# Fitting a nanobody to a salmonid pyrin domain

A helical protein surface poses a problem of mixed chemistry. Nonpolar side chains, which gain from being covered, lie beside charged ones, which give up water at a cost unless offered another partner. A binder has to accommodate both within a few turns of helix.

The target here was a pyrin domain-containing protein from Salmoninae, possibly represented by just one domain, and the binder was a 124-residue nanobody. All structures and binding outcomes below were computed, with no affinity measurements behind them.

Target sequence: MIIVVFHCLDVSRSYNAWIGILRRLLATLEELVTDELKMFQWFLNQNVLEGFSSIPSSRLENADRQDTVDKMVETYGPEGAVKISLEILRKMDQNNLAENLIICP

Starting nanobody: QVQLQESGGGLEQAGDSLRLSCAASGLTDNFLYAGWFRQAPGKEREFVAYINLILGRTYYTNSVKGRFTISRDNAKNTVYLQMNSLKPEDTAVYYCARAGGGGSLSTVEGYDYWGQGTQVTVSS

Co-folded model of the target and the binder:
């Protein structure tokens, strides 16, 4: 967690980096095919992620990739959304996507 | 210091249209969400609509769906509320607000900055 947050925020100390974070999250979820997106959303609904509350299934029903990013940022804030996304991607064995998300713009 | 200024309020007749504007100044690039709320006399401030300023996703309270449209012009740091098919029940002071996320965007408590409000009055 500390390494992920520190790496993603190294070059961005201002709120302008939040726009960049949101765009990186969307680009990452756009690499997931439909079944992978559903698995990602399933992890968001599960209360198995340390330090993060779950997002109820009703708030993710029929959510596309943009909706999913929006719900994460709404629930956890921009930085929290990155942290939970990395945790989920690694649980899904999407390590290349997790690596790409760490490399912030 | 972020400052939000609503404009465009006025007196309209039922069935008319009106567009509200909310211009933001100061360090405005730091907010991901904008919202509109309204407060009728003797009532609590209630949620009308919000927009994700980057993704463009919009959300509305049920009583305004199909009649009101929230939009943004990021180049002007301005958010709009287009109000069509106005009803007397829409009479209120309308407030715009900004938030960074991590709270409930359909509640007053979810927003960090507020405008001064603009009066909308709809007569029968």
């Amino acid at each position: 967690m500390i390494i992920v947050v520190f790496h993603c925020l190294d070059v961005s100390r201002s709120y302008n980096a939040w726009i960049g974070i949101l765009r990186r999250l969307l680009a990452t979820l756009e690499e997931l095919v439909t079944d992978e997106l559903k698995m990602f959303q399933w992890f968001l609904n599960q209360n198995v992620l340390e330090g993060f509350s779950s997002i109820p299934s009703s708030r993710l029903e029929n959510a596309d990739r943009q909706d999913t990013v929006d719900k994460m940022v709404e629930t956890y804030g921009p930085e929290g959304a990155v942290k939970i996304s990395l945790e989920i991607l690694r649980k899904m064995d999407q390590n290349n996507l997790a690596e790409n998300l760490i490399i912030c713009p | 210091q972020v400052q939000l200024q609503e404009s465009g309020g006025g007196l309209e007749q039922a069935g008319d249209s009106l567009r509200l504007s909310c211009a933001a100044s100061g360090l405005t690039d730091n907010f991901l969400y904008a919202g509109w709320f309204r407060q009728a006399p003797g009532k609590e401030r209630e949620f009308v609509a919000y927009i994700n300023l980057i993704l463009g996703r919009t959300y509305y309270t049920n009583s305004v769906k199909g009649r009101f449209t929230i939009s943004r012009d990021n180049a002007k740091n301005t958010v709009y509320l287009q109000m069509n098919s106005l009803k007397p029940e829409d009479t209120a002071v309308y407030y715009c607000a900004r938030a960074g996320g991590g709270g409930s965007l359909s509640t007053v408590e979810g927003y960090d900055y507020w405008g001064q409000g603009t009066q909308v009055t709809v007569s029968s």

A script chose the mutations, and each candidate was compared with the parent sequence, meaning the best design up to that point. Residues are numbered sequentially along each chain, with no antibody numbering scheme.

## 1. L55K

The first candidate replaced the binder's L55, in CDR2, with lysine. The starting design could not be placed reliably on the target, so the leucine had no known partners.

The candidate came out behind in the prediction and was set aside. Its position was just as uncertain, so no contact could explain the result of trading a nonpolar side chain for a charged one.

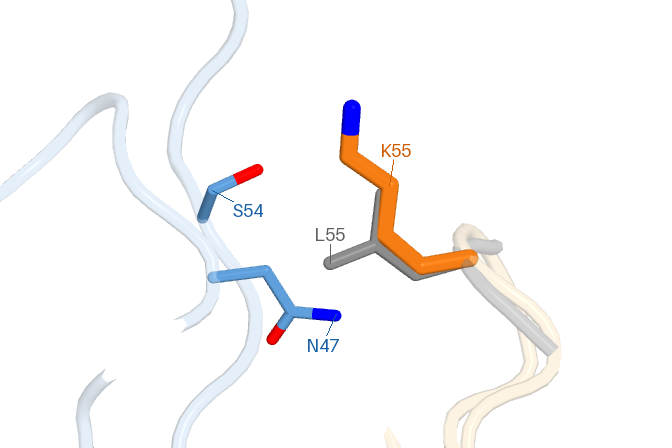
L55K is shown near target N47 and S54, with the old side chain gray, the new one orange and target residues blue. Only one of the repeated predictions is pictured each time, with dashes for its possible hydrogen bonds; a bond that most other predictions lack is treated as absent in the text.

## 2. Y33N

In CDR1, the binder's Y33, also without assignable contacts, became asparagine.

The mutation was expected to reduce affinity, and the starting sequence remained the parent. Again no dependable binding mode emerged. Asparagine offers much less nonpolar surface than an aromatic ring, which may have mattered.

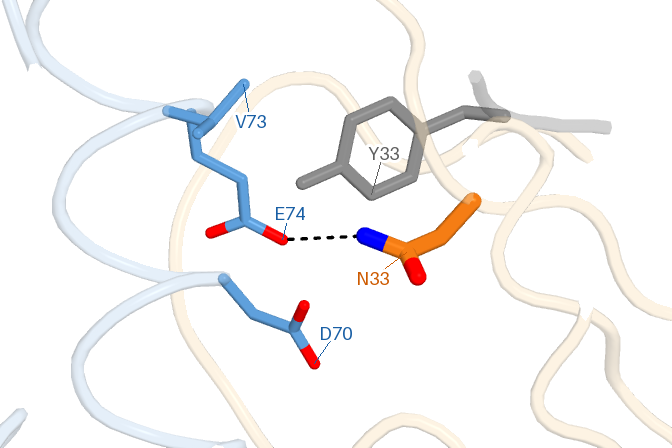
Y33N is shown with target D70, V73 and E74.

## 3. G102A

This candidate added a methyl group to the binder's G102, a CDR3 residue whose partners were likewise unknown.

It was a poorer predicted binder and was dropped. Glycine allows backbone conformations that alanine disfavors, but with the complex still undefined, that explanation was only a guess.

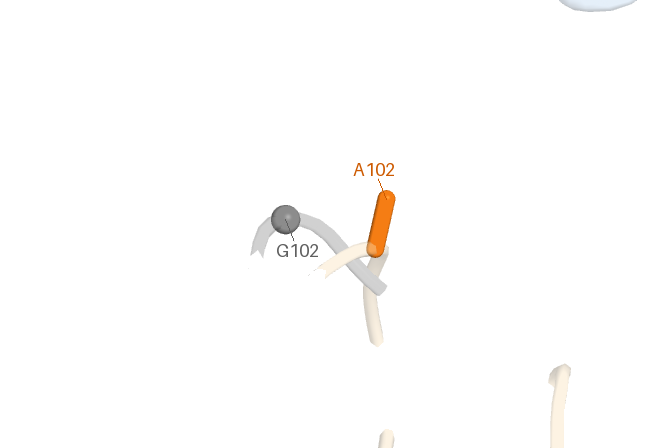
G102A is shown with no target residue close enough to draw.

## 4. L32I and R57K

Two conservative mutations were made together, L32I in CDR1 and R57K in CDR2. Neither original residue had established contacts.

The pair came out ahead in the prediction and became the parent sequence. The nanobody now took up a credible position, with I32 against the target's W18, V73 and P78, and K57 in a salt bridge with the target's D67. A branched hydrocarbon suits that nonpolar patch, and an amine suits a carboxylate. Since neither mutation was tested alone, the gain could not be assigned to either.

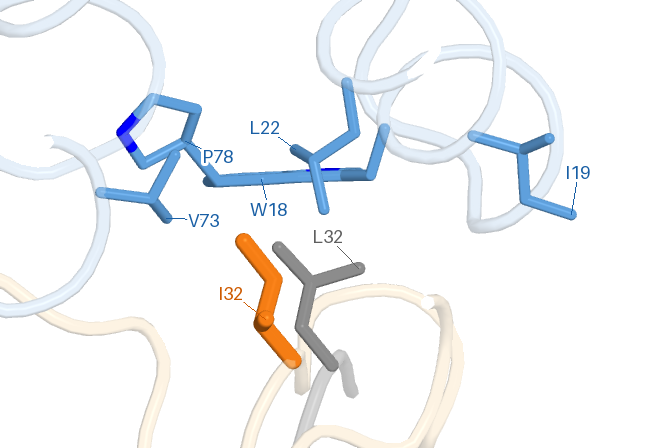
L32I is shown with target W18, I19, L22, V73 and P78.

## 5. I54L

The binder's I54, in CDR2, lay against the target's Y15, W18, I19 and L22. It was exchanged for its isomer, leucine.

The candidate was expected to be a weaker binder and was not kept. Leucine retained I19 and L22 but lost the aromatic partners, and the binder's Y59 stopped packing against the target's D70. Moving the branch point outward probably spoiled the fit, although the composition was unchanged.

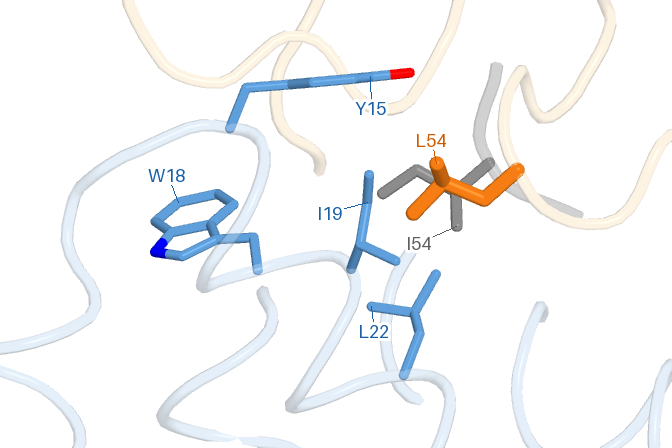
I54L is shown with target Y15, W18, I19 and L22.

## 6. Y33F

The binder's Y33 now rested on the target's V73 and E74, hydrogen bonding to D70 and to the backbone of D70 and E74. Mutation to phenylalanine removed its hydroxyl group.

This was expected to enhance affinity greatly, and the candidate became the parent sequence. F33 packed against D70 and V73 without the former hydrogen bonds. Elsewhere, the binder's F31 backbone bonded to the target's N16, its L55 reached L26, and its Y59 bonded to D67. In exchange, the binder's Y50 lost its bond to E74, I54 left Y15, and L55 left D70.

A buried hydroxyl must repay the cost of shedding water, and this one may have failed to do so, or held the loops in a less favorable position. Together with the asparagine result, this suggested a preference for a nonpolar ring.

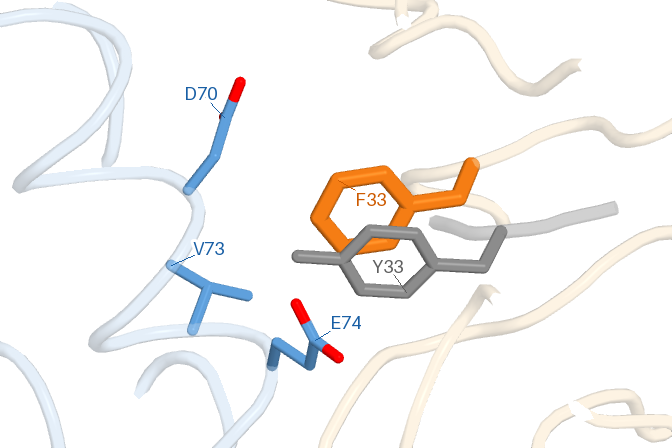
Y33F is shown with target D70, V73 and E74.

## 7. A99G

The binder's A99, at the start of CDR3, made no persistent contact with the target. This candidate reduced it to glycine.

It came out behind in the prediction, leaving the parent unchanged. G99 had no steady partner either. The binder's I54 regained the target's Y15, but F31 lost its backbone bond to N16, and I32 left W18. The effect was presumably indirect, perhaps through looser support for the loops.

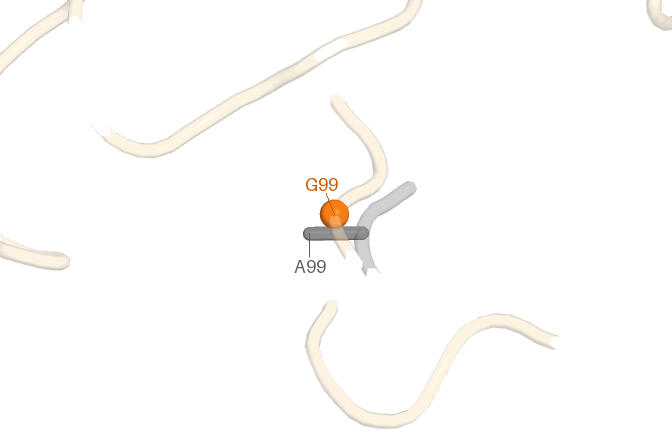
A99G is shown with no target residue within drawing range.

## 8. G100I

Next along CDR3, the binder's G100 only grazed the target's P78. Isoleucine put a bulky hydrocarbon there.

The candidate was a much poorer predicted binder and was discarded. I100 did pack against P78, and the binder's N30 gained a backbone bond to the target's W18. However, F31 lost its bond to N16, and F33 came away from D70. The added bulk probably displaced CDR1 or strained CDR3, costing more than the new contact returned.

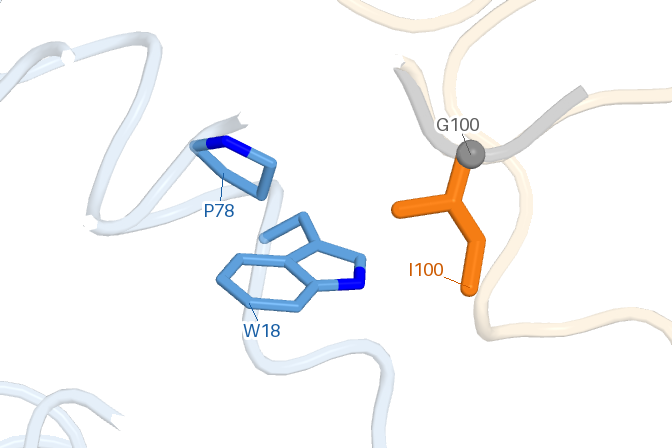
G100I is shown with target W18 and P78.

## 9. F33K

The binder's F33, packed against the target's D70 and V73, was replaced with lysine.

A large reduction in affinity was expected, so phenylalanine stayed. The candidate could no longer be positioned with confidence. Although the acidic D70 and E74 were nearby, a flexible cation apparently could not substitute for a flat nonpolar surface over V73.

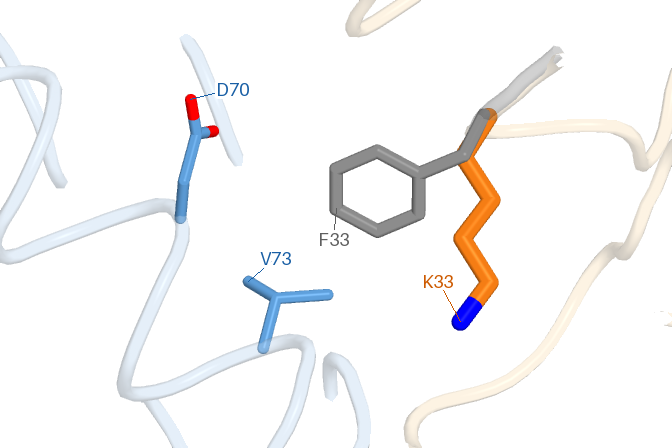
F33K is shown with target D70 and V73.

## 10. I32T

The binder's I32 sat among the target's W18, L22, V73 and P78. Threonine kept its β-branching in a smaller, hydroxyl-bearing side chain.

The candidate came out far behind in the prediction and was not carried forward. The model no longer gave a reliable complex. Threonine probably underfilled the patch while bringing a polar group into nonpolar surroundings.

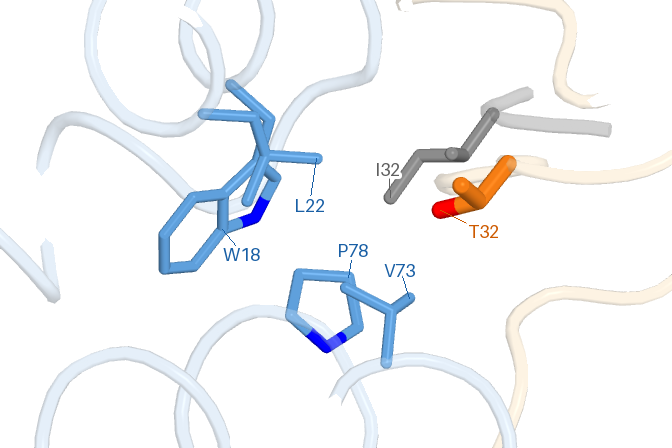
I32T is shown with target W18, L22, V73 and P78.

## 11. I32F

The same isoleucine, with the same nonpolar partners, was next changed to phenylalanine.

This candidate was expected to be a much weaker binder, and I32 was retained. Here too the binding mode became uncertain. Hydrophobicity alone seemed insufficient: the rigid ring was probably too large or awkwardly shaped for the space.

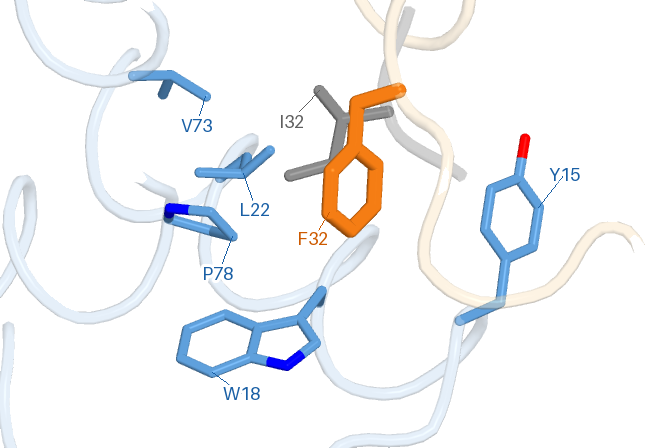
I32F is shown with target Y15, W18, L22, V73 and P78.

## 12. Y59M

In CDR2, the binder's Y59 hydrogen bonded to the target's D67 and D70 and also packed against D70. It was mutated to methionine.

The result was a far poorer predicted binder, with no trustworthy placement, and the parent stood. Methionine cannot donate a side-chain hydrogen bond, so the carboxylates probably lost a useful partner. The ring was removed along with the hydroxyl, however, and their contributions could not be separated.

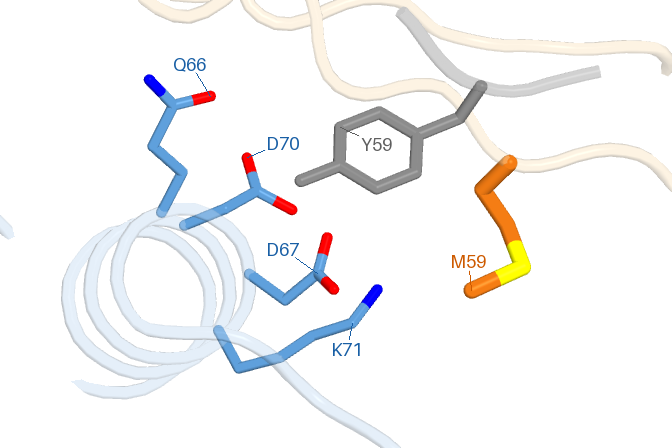
Y59M is shown with target Q66, D67, D70 and K71.

## 13. D29R

The binder's D29, in CDR1, formed a backbone-to-backbone hydrogen bond with the target's A17. Arginine reversed its charge.

The candidate came out about level in the prediction and was not adopted. R29 kept the same bond. A contact made through the main chain can tolerate very different side chains, which probably explained the indifference.

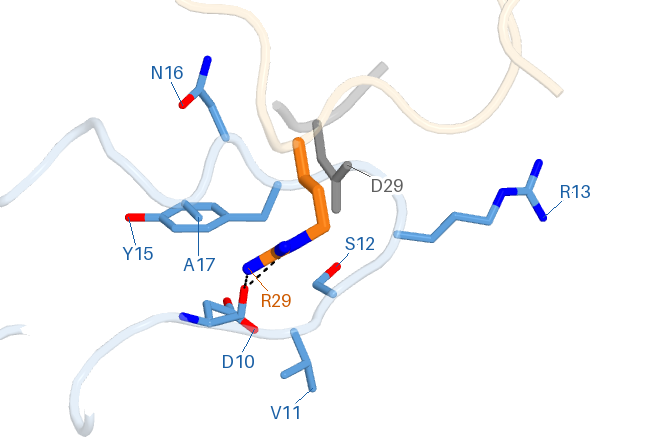
D29R is shown with target residues including Y15, N16 and A17.

## 14. L55W

The binder's L55 now lay against the target's L22, R23, L26 and V69. This candidate enlarged it to tryptophan.

The mutation was expected to enhance affinity and was taken into the parent sequence. W55 kept L22, L26 and V69, gave up R23, extended to Q66 and D70, and hydrogen bonded to D70. Indole probably suited this boundary because it combines a broad nonpolar face with an NH donor.

Other contacts shifted as well. The binder's D29 gained packing on the target's S14 and a bond to the Y15 backbone, while the backbone bond to N16 passed from F31 to N30. The binder's I32 and I54 both left W18.

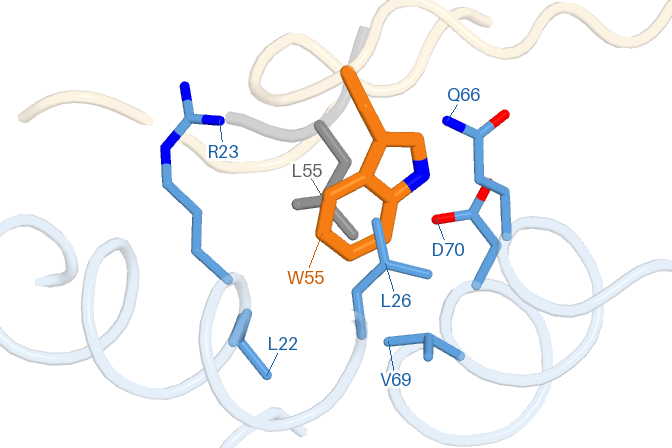
L55W is shown with target L22, R23, L26, Q66, V69 and D70.

## 15. W55S

The binder's W55, spanning the target's L22, L26, Q66, V69 and D70 and bonded to D70, was cut back to serine.

Affinity was expected to fall sharply, so tryptophan remained. No convincing complex was found. Serine can donate a hydrogen bond but could hardly cover the patch. The results with lysine, leucine, tryptophan and serine all fitted a preference for a large, mostly nonpolar side chain.

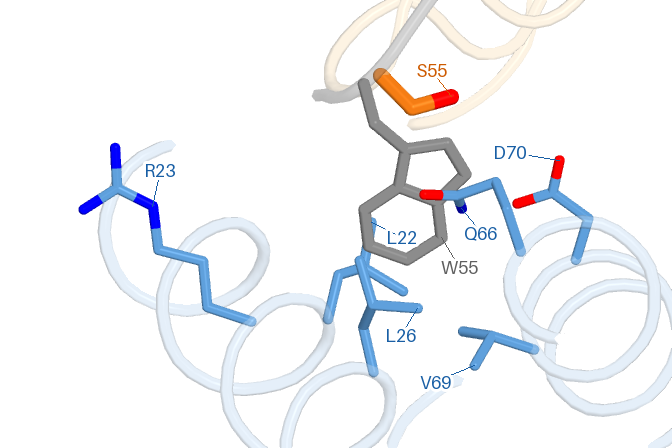
W55S is shown with target L22, R23, L26, Q66, V69 and D70.

## 16. L105F

In CDR3, the binder's L105 packed against the target's E74 and hydrogen bonded to it through the backbone. It was replaced with phenylalanine.

The candidate came out far behind in the prediction and was rejected. F105 still touched E74, but the backbone bond was gone. The binder's I32 gained the target's W18 and I19, and K57 gained Q66, whereas D29 lost its contacts with S14 and Y15, and N30 its backbone bond to N16. The larger ring may have shifted the nanobody enough to disturb both loops.

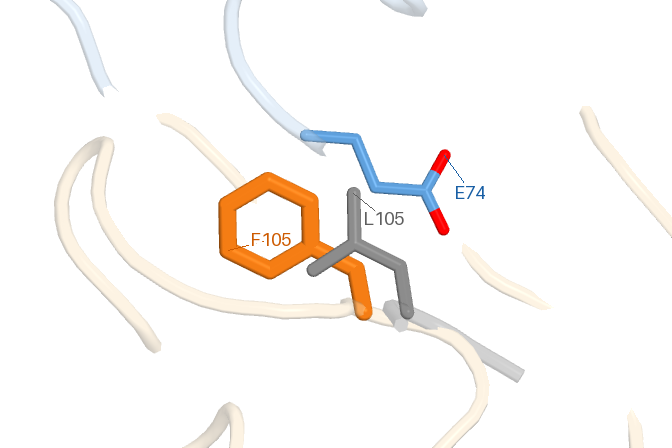
L105F is shown with target E74.

## What the target asked of a binder

The best design was candidate 14, carrying L32I, Y33F, L55W and R57K. It had a confidently modelled interface and was expected to be a much stronger binder than the starting nanobody.

Final nanobody: QVQLQESGGGLEQAGDSLRLSCAASGLTDNFIFAGWFRQAPGKEREFVAYINLIWGKTYYTNSVKGRFTISRDNAKNTVYLQMNSLKPEDTAVYYCARAGGGGSLSTVEGYDYWGQGTQVTVSS

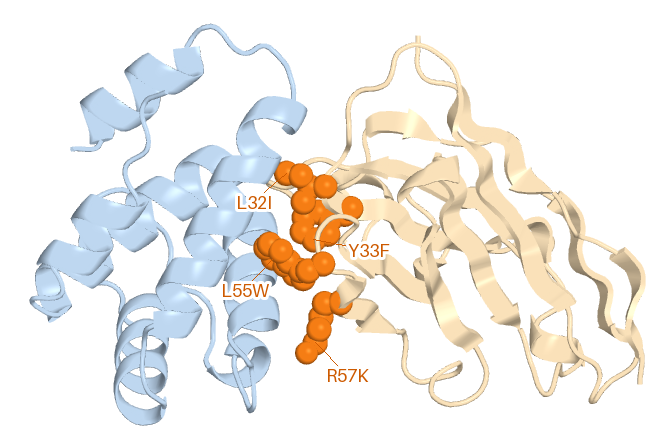
The final complex is shown with the target pale blue, the binder pale orange and the side chains that differ from the start as orange spheres.

The predictions favored a closely fitted nonpolar center. That meant isoleucine at binder position 32 against the target's Y15, L22, V73 and P78, phenylalanine at 33 over D70 and V73, isoleucine at 54 against I19, L22 and R23, and tryptophan at 55 reaching from L22 and L26 to D70.

Around this center, they favored polar partners for the target's acidic residues. The binder's K57 paired with D64 and D67, and Y59 bonded to D67 and D70. Its N52 and Y50, neither of which was varied, bonded to D70 and E74 respectively. The backbone of G102, G103 and L105 also held E74, while D29 and N30 met the target's S14 to N16 at an edge where position 29 had tolerated a charge reversal.

The changes to avoid were polar or charged groups in the center, a ring at 32, leucine at 54, methionine at 59, glycine at 99 and extra bulk at 100, 102 or 105. Throughout, the predictions favored side chains that matched their surroundings in both shape and polarity, and a new contact alone was a poor guide to the outcome.